Interviewer: The target is a ferroxidase from Saccharomycetaceae, possibly one domain of it, and the binder is a nanobody, numbered sequentially along the chain shown.

Target sequence: MRAPPELAQLTPQAYHKQADEFLNDLLDRLEALGDERPDIIADSEYSQGVLTLSVPALGTYVINKQPPNKQIWLSSPVSGPNRYDLIDGEWVSLRDGSRLMAVLSRELGRALDNPDYAL

Starting nanobody sequence: QVQLQESGGGLVQAGGSLRLSCAASGTISGFDMVGWYRQAPGKERELVAGIFPGDNLMYADSVKSRFTISRDNAKNTVYLQMNSLKPEDTAVYYCAAFGYRGKLTPYWGQGTQVTVSS

The predicted pose of the binder on its target:
Amino acid sequence: MRAPPELAQLTPQAYHKQADEFLNDLLDRLEALGDERPDIIADSEYSQGVLTLSVPALGTYVINKQPPNKQIWLSSPVSGPNRYDLIDGEWVSLRDGSRLMAVLSRELGRALDNPDYAL
Amino acid sequence: QVQLQESGGGLVQAGGSLRLSCAASGTISGFDMVGWYRQAPGKERELVAGIFPGDNLMYADSVKSRFTISRDNAKNTVYLQMNSLKPEDTAVYYCAAFGYRGKLTPYWGQGTQVTVSS
Repeated sequence: MRAPPELAQLTPQAYHKQADEFLNDLLDRLEALGDERPDIIADSEYSQGVLTLSVPALGTYVINKQPPNKQIWLSSPVSGPNRYDLIDGEWVSLRDGSRLMAVLSRELGRALDNPDYAL
Repeated sequence: QVQLQESGGGLVQAGGSLRLSCAASGTISGFDMVGWYRQAPGKERELVAGIFPGDNLMYADSVKSRFTISRDNAKNTVYLQMNSLKPEDTAVYYCAAFGYRGKLTPYWGQGTQVTVSS
């Protein structure tokens, strides 16, 4: 399978910068939610390219950088595994077109009983 | 307090095989997910193989069909069978476990060196 042209031009350095910025920003948002609702977010951490998120009502998420693919990989206890490529500044699944942040927002919204929740 | 200890690393010629083991001091079945990551000099850590929630197996593309992850809950151990090894597989391999009994404390082993000579 051949990557889209945009992904073929992404350097390793740009990939790491963009992925780390996304995951650190995500961690900040998850920590903010956890501060407000510790019953929903039990813990979150980003270390060694791996973000882990414990949501007692749902289970444990693992979201990691996968540098050889220049992707971010998701293991969700709700939607299962998926892979996301950087396309036009967004991390998007080529399998189903979903945006990673939108998937997480929707699934956390389920735990918050708020279908309009957005990280 | 859980500790992870890797074993089975070493020097092997290209085309050879190694089997890595990761023994947990706690109950390995109590983790939502367990896996193997690796880090070569000058590179960032990458997932090699993992057993994720729902028994979803994920493998790095470069090791698919050559490596097999498994776990033996009775022996409290996670294995990585590595076949058809290539020099590019040379790295420190880390056992990792996440989601212990509803608590998110990532546990990493100390790492075991795998060196594949041509």

Every structure and outcome discussed here is a model's computed estimate of the interface; none of it is a laboratory measurement. The starting design is the first incumbent. What does p.Val34Leu do?

Designer: Val34 sits in CDR1, the first binding loop, and has no steady contact with the target. The replacement is predicted to leave binding about the same, so the incumbent stays. Leu34 doesn't reach the target either, though the binder's Phe52 loses its contact with target Val62. Both side chains are nonpolar and similar in size, which probably explains the small effect.

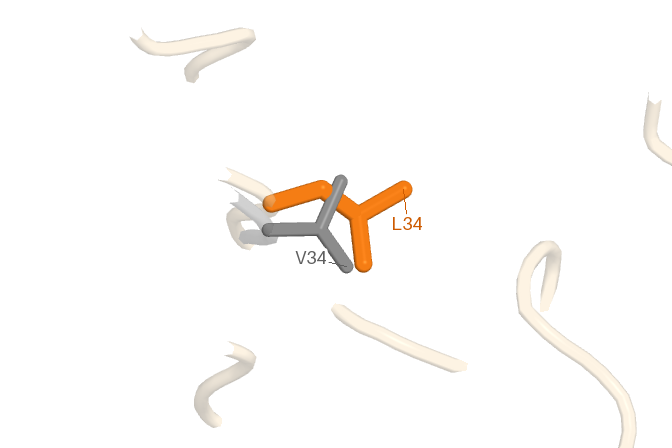
Close-up of p.Val34Leu, with the old side chain in gray and the new one in orange; no target residue (blue) is close enough to be drawn. Only one of the repeated predictions is pictured each time, with dashes for its possible hydrogen bonds; the discussion ignores those that don't recur across predictions.

Interviewer: Consider p.Met58Glu, in CDR2. What is Met58 doing there?

Designer: It rests against target Trp73 and Pro81, a largely nonpolar patch. The replacement is predicted to impair binding, and the incumbent is kept. The model can't place this candidate with confidence, so there are no new contacts to read. A likely reason is that glutamate brings a charge to a spot where methionine offers a greasy surface.

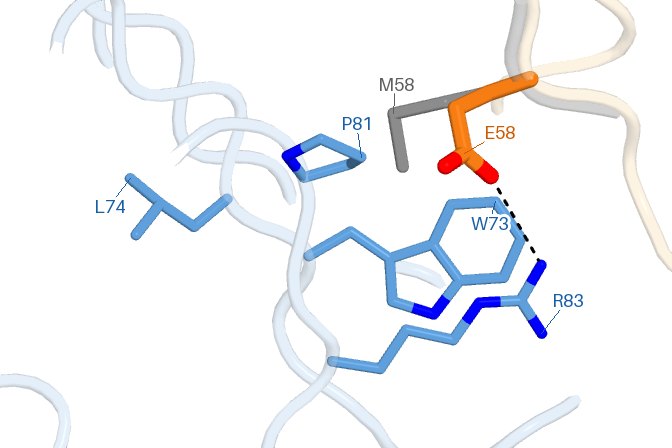
Close-up of p.Met58Glu, with target residues Trp73, Leu74, Pro81 and Arg83.

Interviewer: And p.Leu104Glu, in CDR3?

Designer: Leu104 lies against a run of target residues: Asp43, Ser44, Thr52, Leu53 and Ser54. With glutamate there, the model predicts a large loss, and the incumbent is unchanged. Again the pose is too uncertain to list contacts. Glutamate's negative charge would probably sit badly near Asp43, which is also negative.

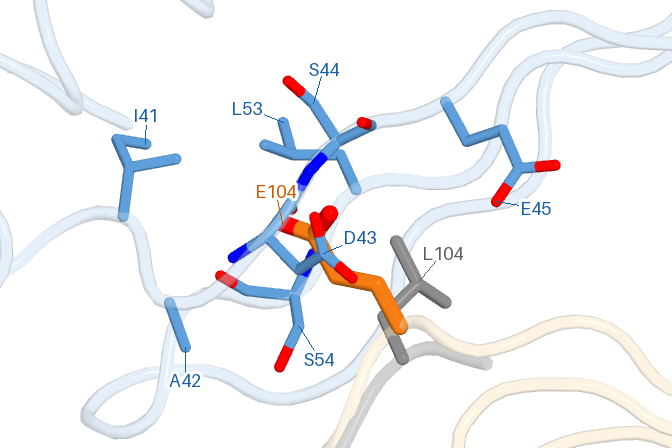
Close-up of p.Leu104Glu, laid onto the earlier design's pose, with target residues including Asp43, Ser44, Leu53 and Ser54.

Interviewer: What about p.Gly99Asp, also in CDR3?

Designer: Gly99 has only a marginal contact with target Thr60. The candidate ranks far worse than the incumbent, which therefore stays. No reliable placement comes out of the model, so the reason has to be inferred. Glycine has no side chain, and there may be little room for one here; the added charge could also contribute.

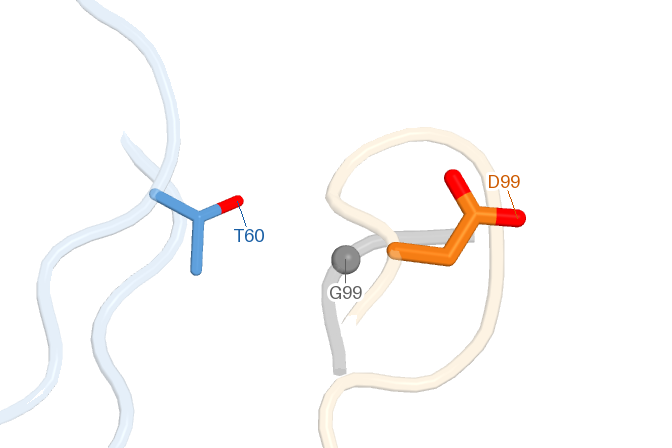
Close-up of p.Gly99Asp, with target residue Thr60.

Interviewer: Back in CDR1, how does p.Met33Thr fare?

Designer: Met33 touches target Thr60 and Val62. Swapping in threonine brings no real change in predicted binding, and the incumbent holds its place. Thr33 still meets Val62 but no longer Thr60. The shorter side chain reaches less of the target, and the contact with Thr60 seems dispensable in this setting.

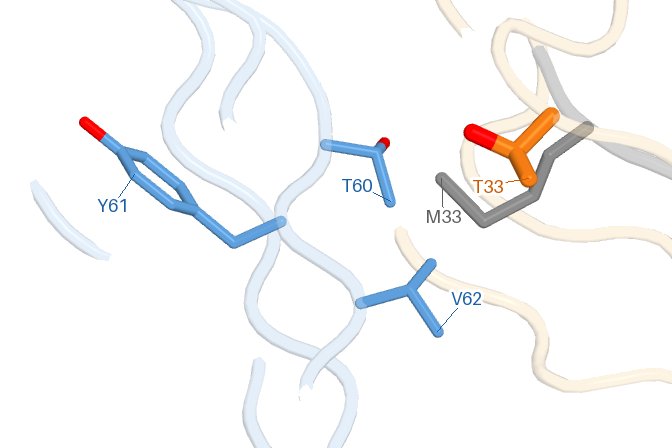
Close-up of p.Met33Thr, with target residues Thr60, Tyr61 and Val62.

Interviewer: Position 99 again, this time p.Gly99Asn. Does losing the charge matter?

Designer: The starting point is the same glycine, just grazing target Thr60. Even without a charge, the modelled interaction gets much weaker, and the incumbent remains. This candidate has no dependable pose either. Asparagine is neutral but close to aspartate in size, so the pair suggests that bulk at this position is a problem in itself.

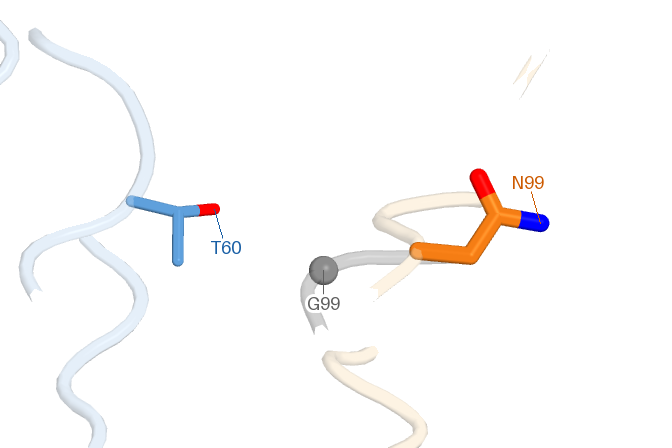
Close-up of p.Gly99Asn, with target residue Thr60.

Interviewer: Now p.Asn56Asp, in CDR2.

Designer: Asn56 contacts target Pro81. Its replacement by aspartate, nearly the same size but charged, ranks worse, so it isn't carried forward. The model doesn't settle on a trustworthy arrangement. The likely trouble is a full negative charge placed beside a nonpolar proline.

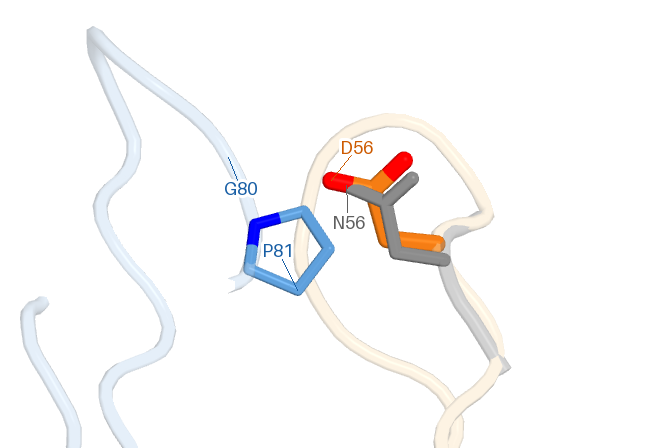
Close-up of p.Asn56Asp, with target residues Gly80 and Pro81.

Interviewer: What happens with p.Pro106Tyr, in CDR3?

Designer: Pro106 makes its contact with target Glu45. Tyrosine there is predicted to impair binding severely, and the incumbent stays in place. The new side chain has no confidently modelled position. Tyrosine is much larger than proline, so crowding is a reasonable suspicion.

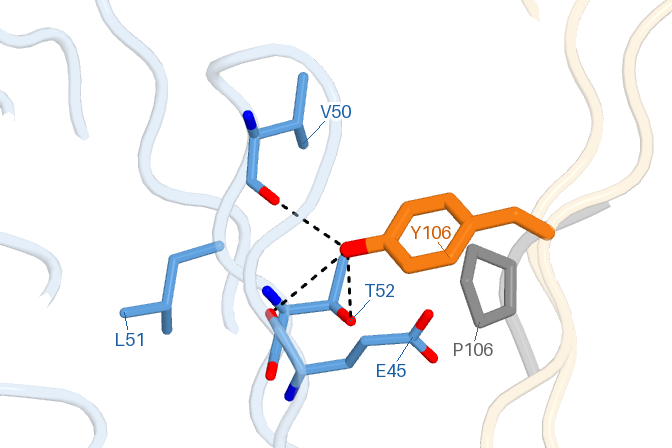
Close-up of p.Pro106Tyr, with target residues Glu45, Val50, Leu51 and Thr52.

Interviewer: And p.Leu104Tyr, at the position where glutamate was tried?

Designer: Leu104 is still the residue spread over Asp43, Ser44, Thr52, Leu53 and Ser54 of the target. The model predicts a loss, plain but smaller than the one for glutamate, and the incumbent survives. No firm contacts can be assigned. Tyrosine carries a polar hydroxyl where leucine is wholly nonpolar, and that may be what counts against it.

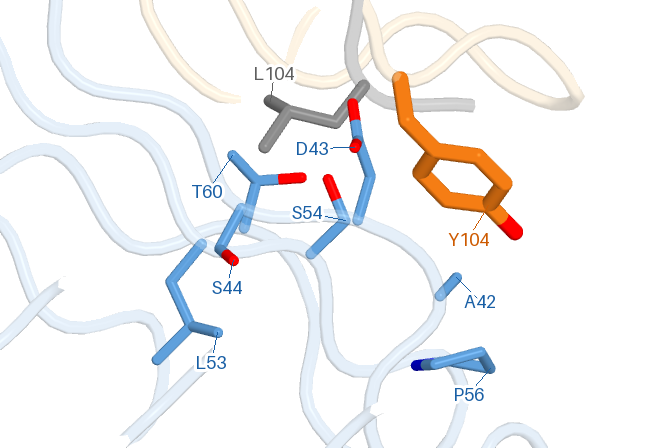
Close-up of p.Leu104Tyr, with target residues including Asp43, Ser44, Leu53, Ser54 and Thr60.

Interviewer: How about p.Tyr100Leu, in CDR3?

Designer: Tyr100 has no steady contact with the target. The candidate ranks level with the incumbent, which is retained. Leu100 has no steady contact either. With nothing touching the target before or after, a small effect is unsurprising.

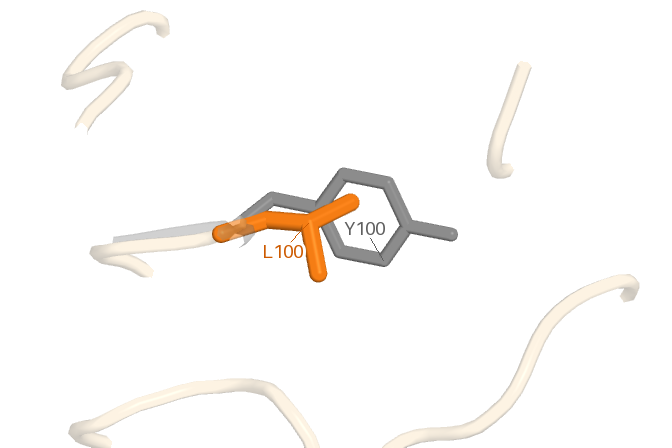
Close-up of p.Tyr100Leu; no target residue is close enough to be drawn.

Interviewer: Position 104 once more: p.Leu104Ile.

Designer: The leucine's contacts are those already described. Isoleucine is predicted to bind about as well, and the incumbent isn't displaced. Ile104 keeps Asp43, Thr52, Leu53 and Ser54 but gives up Ser44. Elsewhere contacts shift both ways: Phe52 trades target Val62 for Pro81, Phe98 gains Val62, and the backbone of Tyr59 hydrogen-bonds to Arg83, while Tyr37 loses Val50 and Pro106 loses Glu45. Leucine and isoleucine are equal in size and both nonpolar, which fits the result.

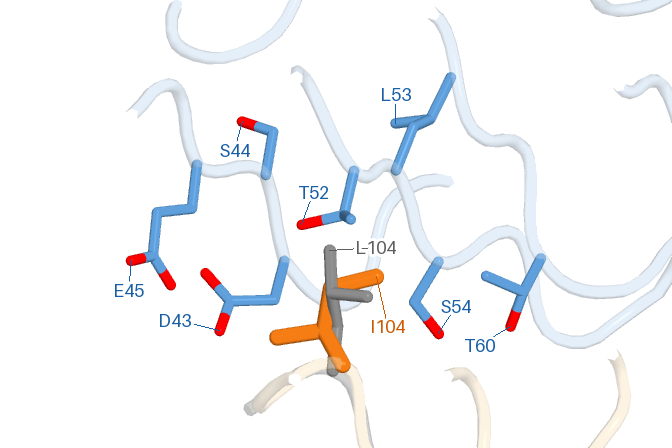
Close-up of p.Leu104Ile, with target residues including Asp43, Ser44, Thr52, Leu53 and Ser54.

Interviewer: Take p.Pro53Ser, in CDR2. What does the proline contribute?

Designer: Very little directly: it only brushes target Thr60, Ser75 and Pro77. The replacement is predicted to improve binding, so the candidate carrying Ser53 becomes the new incumbent. Ser53 makes equally light contacts, now with Gly59 as well. The clearer change is at neighbouring Asn56, whose side chain now hydrogen-bonds to Ser75 and to the backbone of Ser76. Those bonds may account for the gain, but only tentatively.

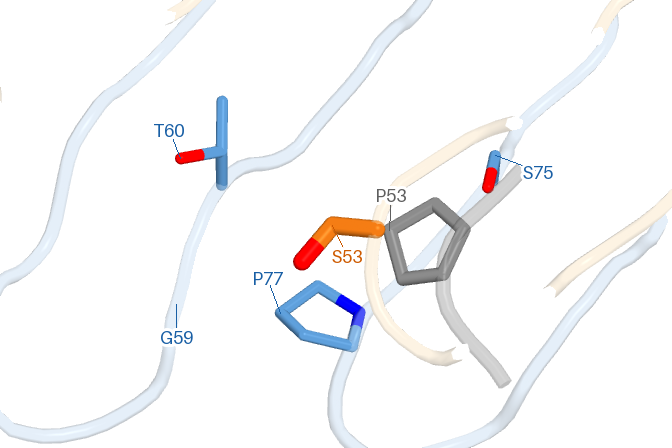
Close-up of p.Pro53Ser, with target residues Gly59, Thr60, Ser75 and Pro77.

Interviewer: With Ser53 in place, what does p.Met33Ile do?

Designer: Met33 contacts target Thr60 and Val62, as before. Isoleucine ranks worse, and the incumbent with Ser53 stays. Ile33 touches the same two residues, so its own contacts don't explain the loss. What does disappear is the pair of Asn56 hydrogen bonds to Ser75 and Ser76, which may be part of the reason.

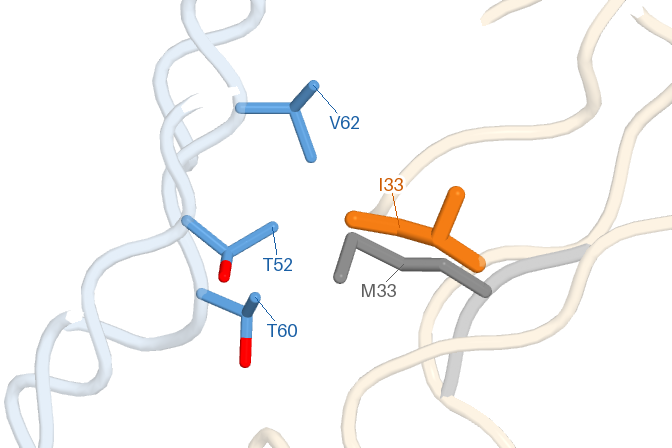
Close-up of p.Met33Ile, with target residues Thr52, Thr60 and Val62.

Interviewer: And p.Leu104Phe on the same incumbent?

Designer: Here Leu104 contacts Asp43, Thr52, Leu53 and Ser54, and its backbone hydrogen-bonds to Asp43. The prediction barely moves with phenylalanine, so the incumbent is kept. Phe104 touches only Asp43; Phe52 loses Val62, and the Asn56 hydrogen bonds go too. So many lost contacts would suggest a worse result, and the model doesn't show what compensates. Phenylalanine does at least keep the position nonpolar.

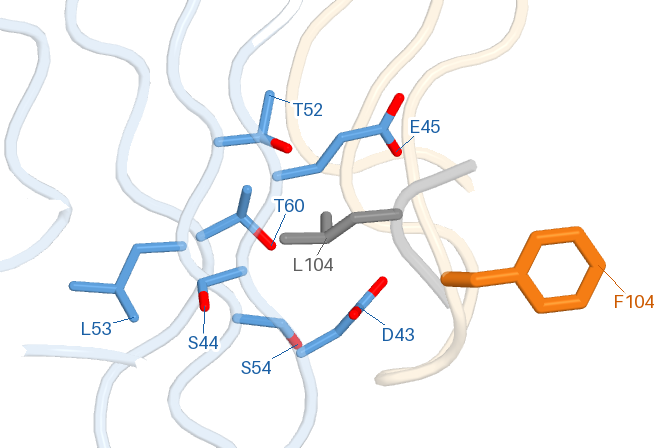
Close-up of p.Leu104Phe, with target residues including Asp43, Thr52, Leu53 and Ser54.

Interviewer: Position 100 returns with p.Tyr100Gly. Is there any contact to lose?

Designer: None that is steady; Tyr100 still stands clear of the target. Yet the model predicts a large gain, and the candidate with both Ser53 and Gly100 becomes the incumbent. Gly100 makes no steady contact itself. Further off, Glu44 forms a salt bridge with target Lys65, though it also sits near the like-charged Asp20, and Arg45 hydrogen-bonds to Gln48. Against that, the Asn56 hydrogen bonds vanish and Met58 loses Ser75. The effect must be indirect, and these mixed contacts don't fully explain its size. Removing the tyrosine's bulk may matter, though leucine gave no gain on the earlier incumbent.

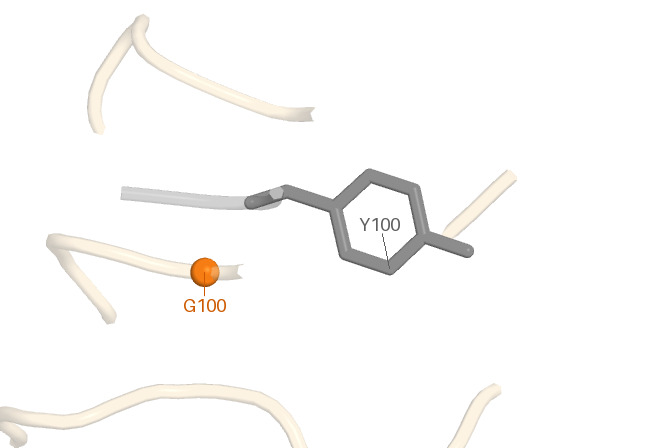
Close-up of p.Tyr100Gly; no target residue is close enough to be drawn.

Interviewer: On this newer incumbent, what about p.Asn56His?

Designer: Asn56 now simply rests against target Pro81. Histidine is predicted to impair binding, and the incumbent stands. His56 still meets Pro81 and adds Gly80, so the loss doesn't come from missing contacts at this position. Arg45 loses its hydrogen bond to Gln48, but whether that drives the result is unclear. The ring's larger size may also fit less well.

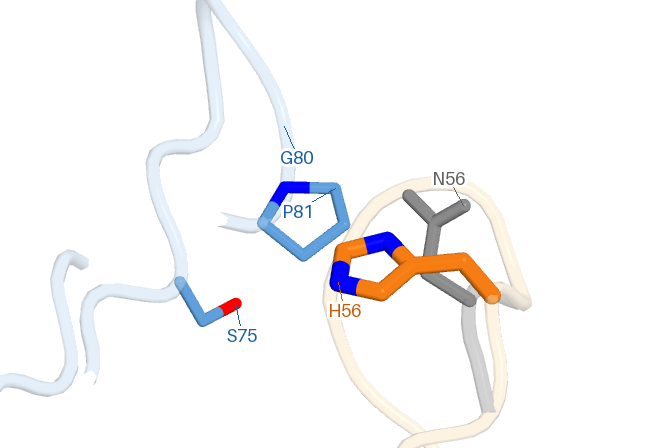
Close-up of p.Asn56His, with target residues Ser75, Gly80 and Pro81.

Interviewer: How does p.Phe52Tyr compare, a change of a single hydroxyl in CDR2?

Designer: Phe52 lies against target Val62 and Ser75. Small as the change looks, the modelled interaction becomes far weaker, and the incumbent is untouched. Tyr52 keeps Ser75 but loses Val62. Asp32 gains a contact and a hydrogen bond with Thr60, while Arg45 loses its bond to Gln48 and Pro106 its contact with Thr52. The added hydroxyl is polar, and probably a poor match for nonpolar Val62.

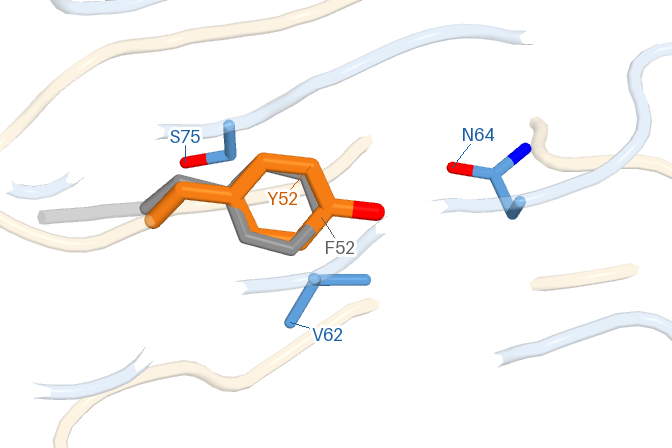
Close-up of p.Phe52Tyr, with target residues Val62, Asn64 and Ser75.

Interviewer: And p.Pro106Ala?

Designer: In this incumbent Pro106 touches target Thr52. Alanine makes next to no difference to the prediction, so the incumbent stays. Ala106 only skims Glu45 and Thr52, while Asp32 gains a hydrogen bond to Thr60. Both residues are small and nonpolar, which is probably why the exchange is tolerated.

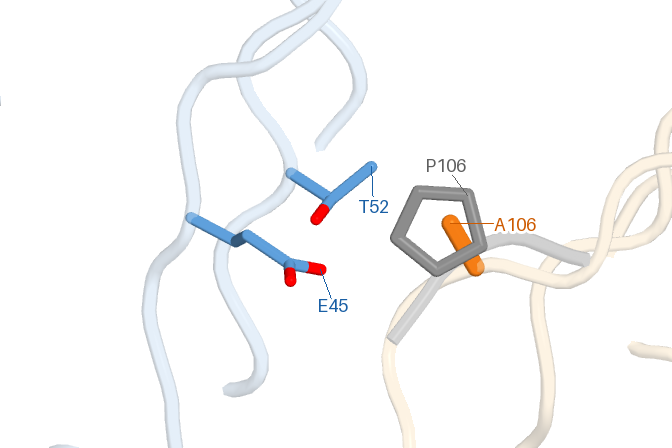
Close-up of p.Pro106Ala, with target residues Glu45 and Thr52.

Interviewer: Which design ranks best overall, then?

Designer: The one carrying p.Pro53Ser and p.Tyr100Gly. It is predicted to bind far better than the starting design, and its modelled interface is confident.

Best design sequence: QVQLQESGGGLVQAGGSLRLSCAASGTISGFDMVGWYRQAPGKERELVAGIFSGDNLMYADSVKSRFTISRDNAKNTVYLQMNSLKPEDTAVYYCAAFGGRGKLTPYWGQGTQVTVSS

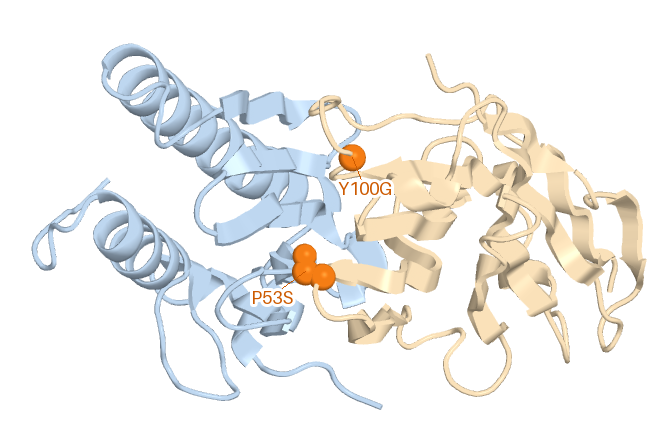
The whole final complex, with the target in pale blue, the binder in pale orange, and the side chains that differ from the start as orange spheres.

Interviewer: So what does this target want from a binder?

Designer: The predictions favor a nonpolar centre with polar contacts around it. At binder position 104, facing Asp43 and Ser54, leucine, isoleucine and phenylalanine rank alike, while tyrosine is worse and glutamate far worse: keep it greasy and uncharged. Position 52 favors phenylalanine against Val62 and Ser75, and tyrosine costs a great deal. Methionine suits position 58, beside Trp73 and Pro81, where glutamate does not.

Size matters too. Position 99 favors glycine, as both larger side chains tried there rank far worse. Position 106 accepts proline or alanine but not tyrosine. Asparagine remains the best choice tried at 56, next to Pro81, ahead of aspartate and histidine. Position 33 is harder to read: threonine matches methionine on the starting design, yet isoleucine is worse once Ser53 is present, and the contacts don't settle why.

The two gains come from residues with little or no direct contact, serine at 53 and glycine at 100, so loop positions beside the interface deserve attention. The glycine was tested only with Ser53 already there, so its benefit without that serine is unknown.

Around the edge, the final model pairs Glu44 with Lys65 and Asp61 with Arg83, which argues for keeping acidic side chains opposite those basic ones. The backbone of Leu47 hydrogen-bonds to Gln66, while Tyr37 and Trp108 cover Val50. None of these five was varied, so their importance is inferred from contacts alone. What the predictions most clearly advise against is charge or added polarity on the greasy patches, and bulk at 99 and 106.